A glutamate stands out at this site, projecting from a helix of the target to meet arginines from the binder's CDR3 loop. The target is a putative Se/S carrier protein-like domain-containing protein from Proteinivoraceae, and the binder is a nanobody. All structures and outcomes here are computed predictions, so real binding may differ.

Target sequence: MGIIITFHTTYDSLKGETVLINAGLEIKIRPIPRHISSDCGLGIEGKIEDKDKIIEVLEENGVEYEGIYNLER

Starting nanobody: QVQLQESGGGLVQAGGSLRLSCAASGNTFSIDAMGWYRQAPGKEREFVASIRSDGGTRYADSVKGRFTISRDNAKNTVYLQMNSLKPEDTAVYYCAVRREGPDEDHIYKRYWGQGTQVTVSS

Computed backbone of the complex, before any changes:
Amino acid sequence: MGIIITFHTTYDSLKGETVLINAGLEIKIRPIPRHISSDCGLGIEGKIEDKDKIIEVLEENGVEYEGIYNLER
Amino acid sequence: QVQLQESGGGLVQAGGSLRLSCAASGNTFSIDAMGWYRQAPGKEREFVASIRSDGGTRYADSVKGRFTISRDNAKNTVYLQMNSLKPEDTAVYYCAVRREGPDEDHIYKRYWGQGTQVTVSS
């Protein structure tokens, strides 16, 4: 059961990846599925059970993100 | 869509106070969290403070004890009371909100204001 975090820029996604890895979260950077966004770009896939921690880490580190989506839907 | 309107910025002397406001309009049902970020020239945007719908607050270490975040749920407005201002607080301050998504595929959406300038002179 997975989620994807979307970002406005590639820079934001890479910063997000760095802070999440440093926090010990299991994530991977990947292309955003077409049904979630018509824009080309990278997102971060994570576990649904980590959602609250992922949000906390991103927001505490000032990482600008656009949204969070369910992958299996 | 959520639209955000910041106000309350300006020029103030060191040691002074300002109160920032950010009103959310549009599709404001289910706003989960509201917060403030800032960006000084030549620096990356940084977290300042956030407040969740349950009332939980968080602050950056650099502003703890000086800044207070609050929200008025009836007006969908978040405030940032900034006391004991320092020249280092000079930045464009941005309001941000996290809203629950409109359907089961969209867990959260994040929206940003255009920013308000705060300038602290020594």

Numbering is sequential along each chain and follows no antibody scheme. The glutamate is target E59. Beside it, CDR3 makes backbone hydrogen bonds with the target strand from E66 to N70. Each mutant is made from and compared with the reference, meaning the best design so far. All changes are in the binder.

## Mutant 1: R58L, R98Y

R58 in CDR2 forms salt bridges with target E56 and E60, while R98 in CDR3 pairs with target E59 and rests against I55. Replacing both is predicted to impair binding severely. No reliable complex emerges, plausibly because neutral side chains cannot complement this acidic helix.

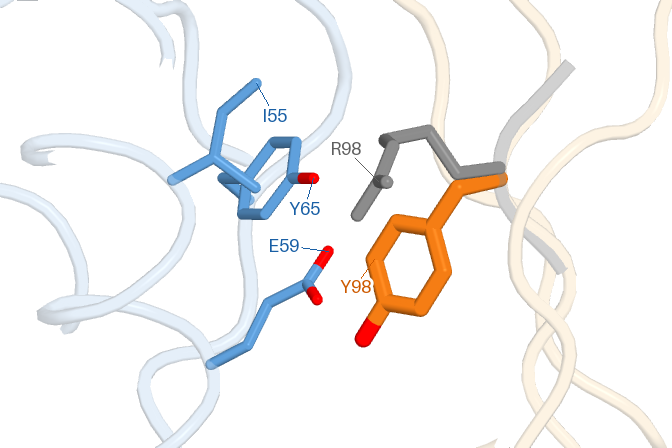
R98Y laid onto the reference pose near target I55, E59 and Y65, with the old side chain gray, the new one orange and target residues blue. Each close-up shows one of several predicted models, with close polar atoms joined by dashes; only those that persist from model to model count as bonds in the text.

## Mutant 2: E104D, I107V

In CDR3, E104 contacts target N70 and R73, and I107 lies against target I3, I68, Y69 and N70. With both shortened, predicted affinity decreases. The binder's placement is uncertain, but each change preserves chemical character, suggesting a problem of reach.

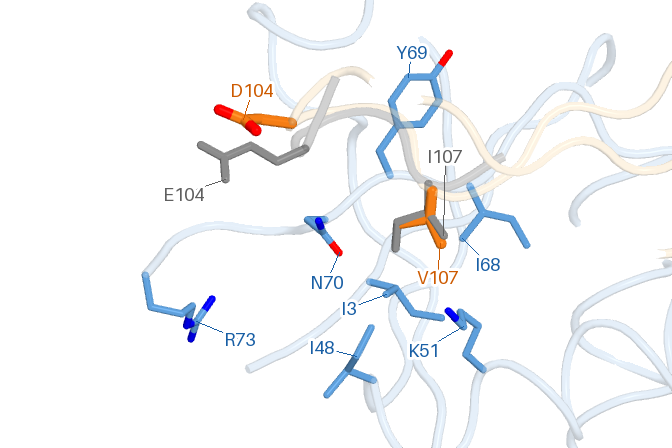
I107V and E104D with target I3, I68, Y69, N70 and R73.

## Mutant 3: R58M, R110Y

R58 pairs with target E56 and E60, and R110 in CDR3 pairs with target E59 while touching Y65 and E66. The combination is predicted to be damaging. It yields no dependable structure, so lost charge pairing is only a possible cause.

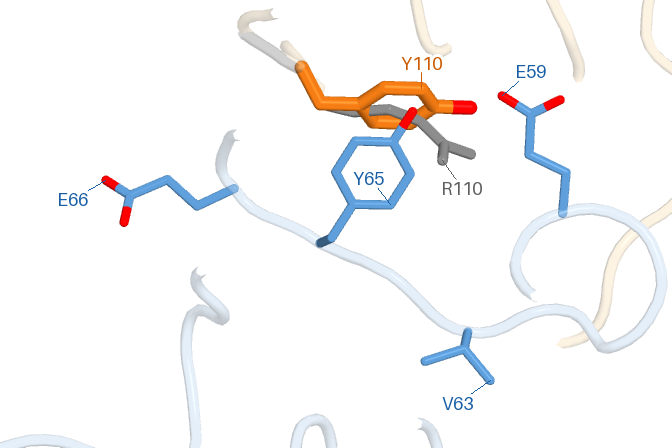
R110Y beside target E59, V63, Y65 and E66.

## Mutant 4: R58Y, R98K, D105E, I107R

R58 and R98 face the acidic helix, D105 in CDR3 meets target N70 and R73, and I107 covers the strand. Predicted affinity decreases sharply. The complex is unresolved, and although a charge at the nonpolar 107 contact looks costly, any of these changes could contribute.

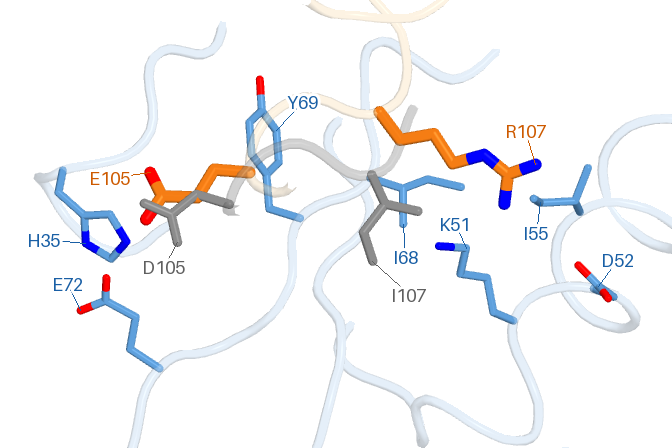
I107R and D105E among target H35, K51, D52, I68, Y69 and E72.

## Mutant 5: I107L, R110G

I107 touches target I3 and the strand, while R110 lies over target Y65 and E66 and pairs with E59. Together these changes are predicted to improve binding, and this mutant becomes the reference.

L107 keeps the strand contacts but leaves I3, and G110 retains only the backbone bond to E66. Framework W112 now reaches target Y65, and framework R45 gains a backbone hydrogen bond to target K15. Glycine may make room for closer packing, though its effect cannot be separated from leucine's.

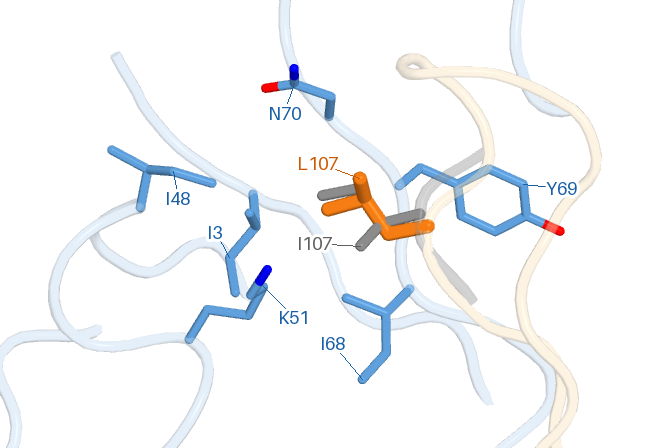
I107L among target I3, I48, K51, I68, Y69 and N70.

## Mutant 6: R98K, L107N

R98 contacts target I55 and E59, and L107 lies along target I68 to N70. The pair is predicted to be strongly damaging. No convincing pose remains. Lysine may fail to reproduce arginine's geometry, and polar asparagine may suit the strand surface poorly.

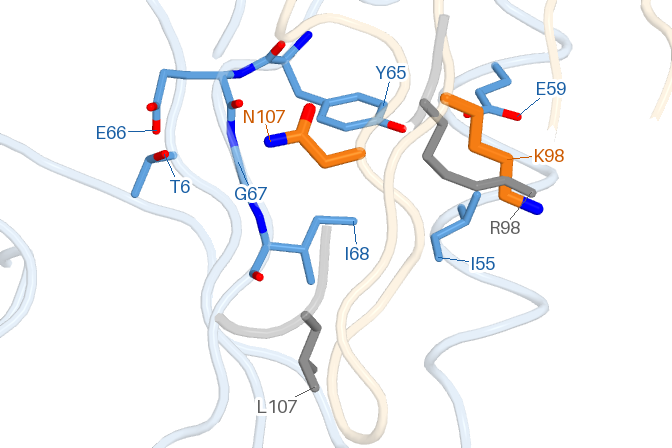
R98K and L107N laid onto the reference pose near target I55, E59, Y65 and I68.

## Mutant 7: R58G, D105N, L107P, G110A

R58 pairs with the helix, while D105, L107 and G110 make backbone bonds to target N70, I68 and E66, respectively. Predicted affinity decreases greatly.

G58 loses steady contact, N105 only grazes N70, and P107 touches I68 and Y69 without the backbone bond. A110 meets target Y65, which binder W112 loses. Proline has no backbone NH to donate, so disrupted strand pairing is a likely contributor.

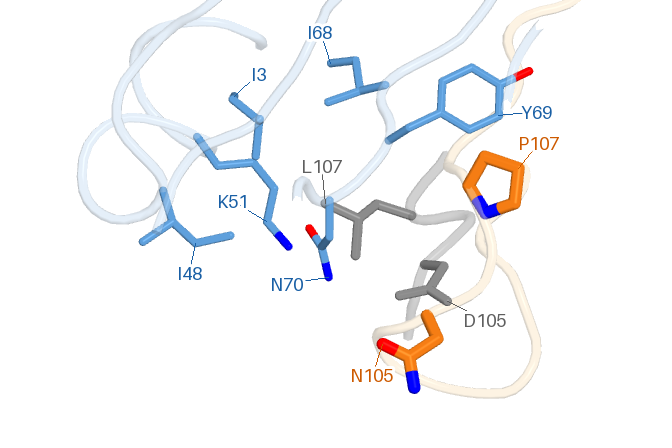
L107P and D105N with target I3, I68, Y69 and N70.

## Mutant 8: R98N, D105H

R98 engages target I55 and E59, whereas D105 in this reference holds only its backbone bond to target N70. These changes are predicted to impair binding markedly. The binder cannot be placed with confidence, perhaps because short, neutral asparagine cannot pair with E59.

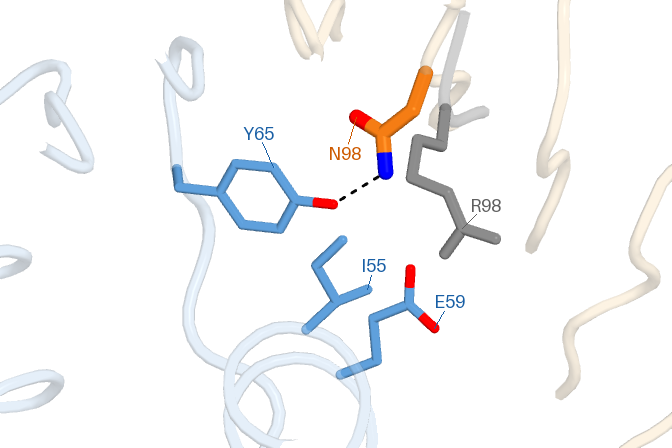
R98N near target I55, E59 and Y65.

## Mutant 9: D105R

This change reverses the charge of D105, whose backbone bonds to target N70. Predicted affinity increases, and R105 is carried forward.

The backbone bond survives, and the longer side chain reaches target H35 in a loop. That added contact may explain the gain, which comes even though binder R45 and E104 lose their backbone bonds to target K15 and N70.

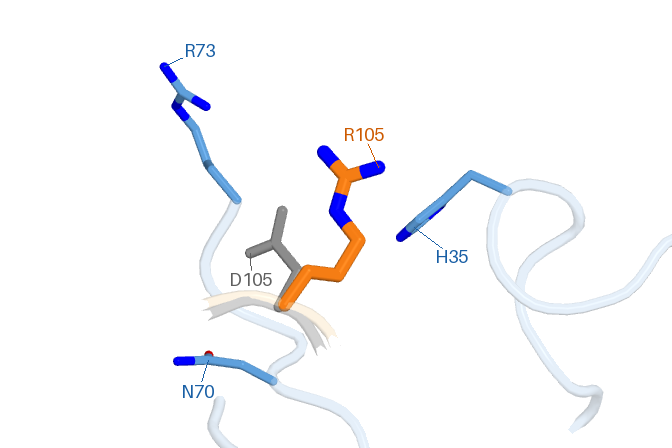
D105R with target H35, N70 and R73.

## Mutant 10: A33P, R52K

Neither A33 in CDR1 nor R52 in CDR2 touches the target consistently. The pair is predicted to be advantageous, and both changes join the reference. P33 just brushes target E59, K52 makes no lasting contact, and binder R58 loses its packing against target E60. These contacts do not explain the gain.

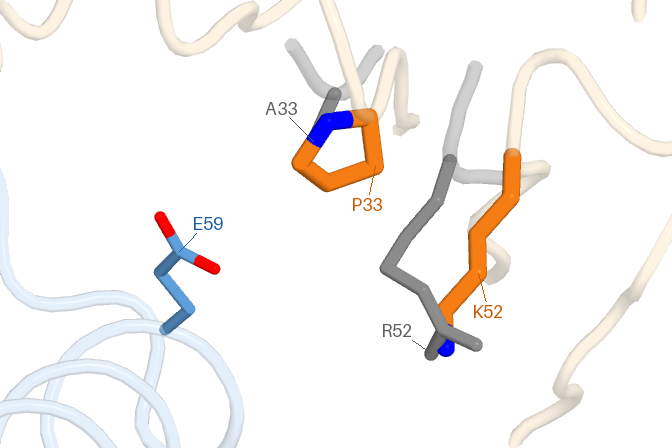
A33P and R52K with target E59.

## Mutant 11: R99Q, P102S

R99 and P102 are CDR3 residues without stable target contacts. The changes are predicted to be tolerated, leaving binding about the same, and the reference stays. Neither new residue engages the target, which fits the neutral result.

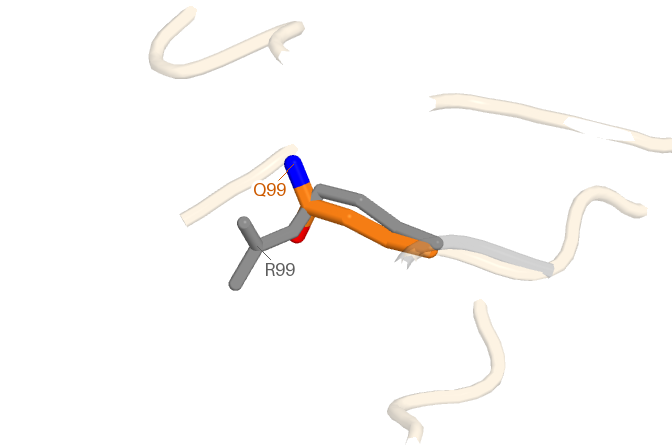
R99Q, with no target residue close enough to draw.

## Mutant 12: S30G, P102S, D103S, H106L

H106 in CDR3 rests on target Y69, while S30 in CDR1, P102 and D103 have no steady partners. This set is predicted to improve binding and becomes the reference.

Of the new residues only L106 touches the target, again at Y69, and binder R105 gains a hydrogen bond to the backbone of target R73. Leucine may suit the aromatic ring better, or the loop may settle differently, but no single change can take the credit.

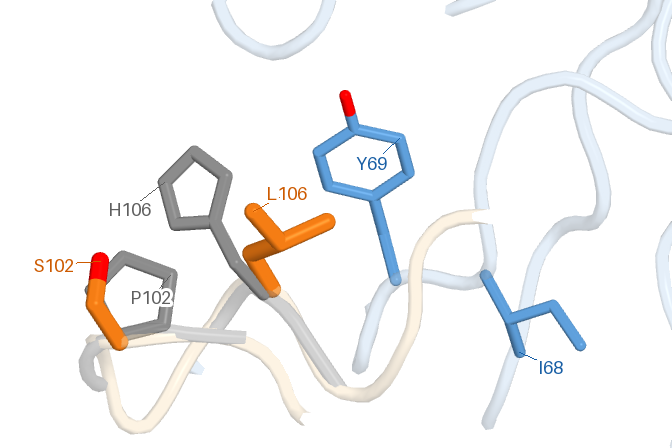
H106L and P102S with target I68 and Y69.

## Mutant 13: R58K, R98S, R105F, G110A

R58 and R98 pair with target E60 and E59, R105 contacts target H35, N70 and R73, and G110 bonds to target E66. Predicted affinity decreases steeply. There is no trustworthy pose to inspect, though removing the charge opposite E59 is a reasonable suspect.

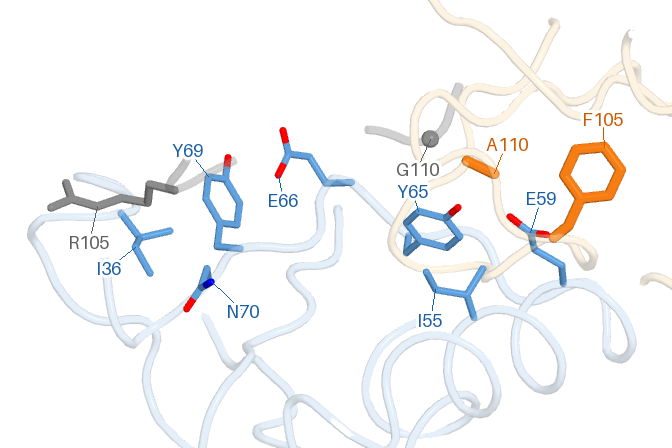
R105F and G110A laid onto the reference pose near target I36, Y65, E66, Y69 and N70.

## Mutant 14: Y108I

Y108 in CDR3 lies against target K51, I55 and I68, spanning helix and strand. Isoleucine is predicted to impair binding.

I108 keeps I55, I68 and the backbone bond to I68, and adds target Y65, while binder L107 takes over the K51 contact. The smaller, branched side chain probably fills this space less well than a broad ring.

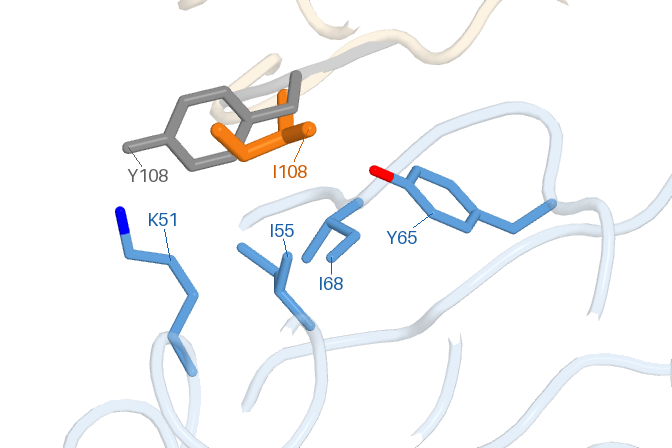
Y108I among target K51, I55, Y65 and I68.

## Mutant 15: R58W, E104Q, L107I, K109Y

R58 and E104 pair with target E60 and R73, L107 covers the strand, and K109 in CDR3 only skims target Y65 to G67. The set is predicted to be highly damaging. No clear arrangement emerges, and lost salt bridges on both sides of the site may be responsible.

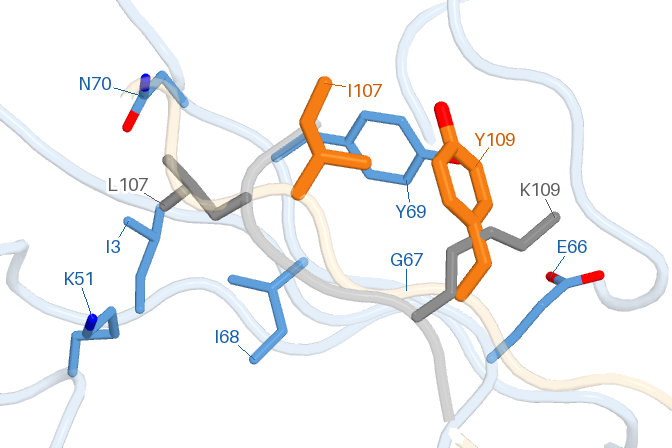
L107I and K109Y with target I3, K51 and E66 to N70.

## Mutant 16: P33A, R105D, L107I, G110R

Each change restores a starting residue. P33 brushes target E59, R105 reaches target H35 and R73, and L107 and G110 pair with the strand. A large decrease in predicted affinity follows.

R110 regains its salt bridge with E59, as does binder R58 with target E56, and I107 adds target K51. However, D105 sits near the like charge of target E72, and binder E104 loses R73. Repulsion may contribute, and the restored salt bridges evidently do not compensate.

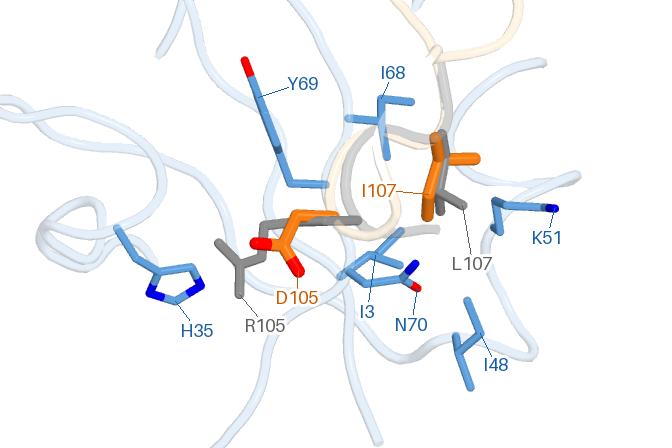
L107I and R105D with target H35, K51, I68, Y69 and N70.

## Mutant 17: R98N

R98 leans on target I55 and pairs with E59. This change alone is predicted to impair binding severely. No reliable complex forms in the prediction, which suggests that arginine's length and charge help anchor the binder to the helix.

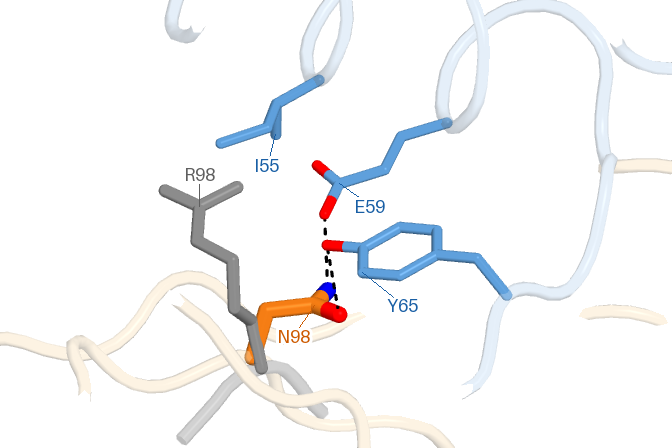
R98N beside target I55, E59 and Y65.

## Mutant 18: R99P, L106D

R99 has no regular target partner, and L106 rests on target Y69. Predicted affinity decreases greatly, and the pose becomes uncertain. Aspartate may be a poor neighbour for the ring, or proline may distort CDR3 next to R98.

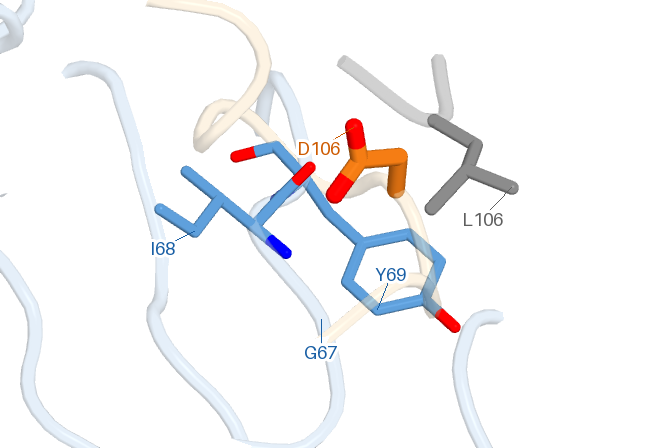
L106D laid onto the reference pose near target G67, I68 and Y69.

## What the predictions favor

The best design is mutant 12, whose predicted binding is far better than the start's and whose interface is modelled with confidence. It carries S30G, A33P, R52K, P102S, D103S, D105R, H106L, I107L and R110G.

Final nanobody: QVQLQESGGGLVQAGGSLRLSCAASGNTFGIDPMGWYRQAPGKEREFVASIKSDGGTRYADSVKGRFTISRDNAKNTVYLQMNSLKPEDTAVYYCAVRREGSSERLLYKGYWGQGTQVTVSS

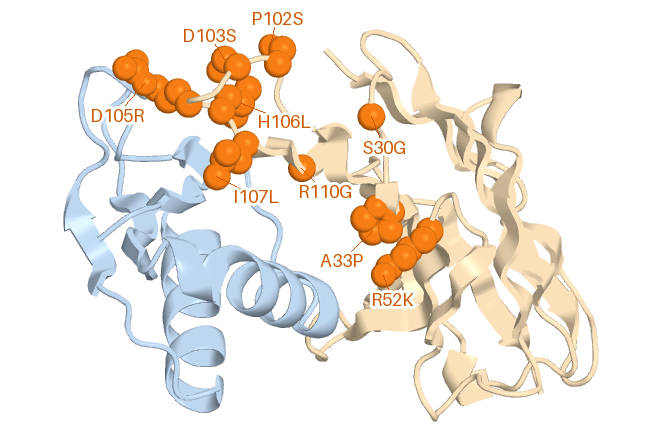
The whole final complex, with the target pale blue, the binder pale orange and side chains that differ from the start as orange spheres.

The predictions favor a CDR3 that pairs with target N70, I68 and E66 through the backbone of positions 105, 107, 108 and 110. Single changes give the clearest side-chain preferences: arginine over asparagine at 98, facing target E59; tyrosine over isoleucine at 108, between helix and strand; and arginine over aspartate at 105, near target H35.

Combined changes suggest, less firmly, leucines at 106 and 107, glycine at 110, arginine at 58 opposite target E60, and glutamate at 104 opposite target R73. Framework Y37, E44, R45, F47 and W112 complete the interface, but their preferences are untested.

The predictions argue against neutralizing the arginines at 58 and 98, putting an acid at 105 or 106, and placing proline or a polar side chain at 107. Position 110 adds a caution: the favored design gives up a salt bridge there, so overall fit appears to matter more than keeping every possible charge pair.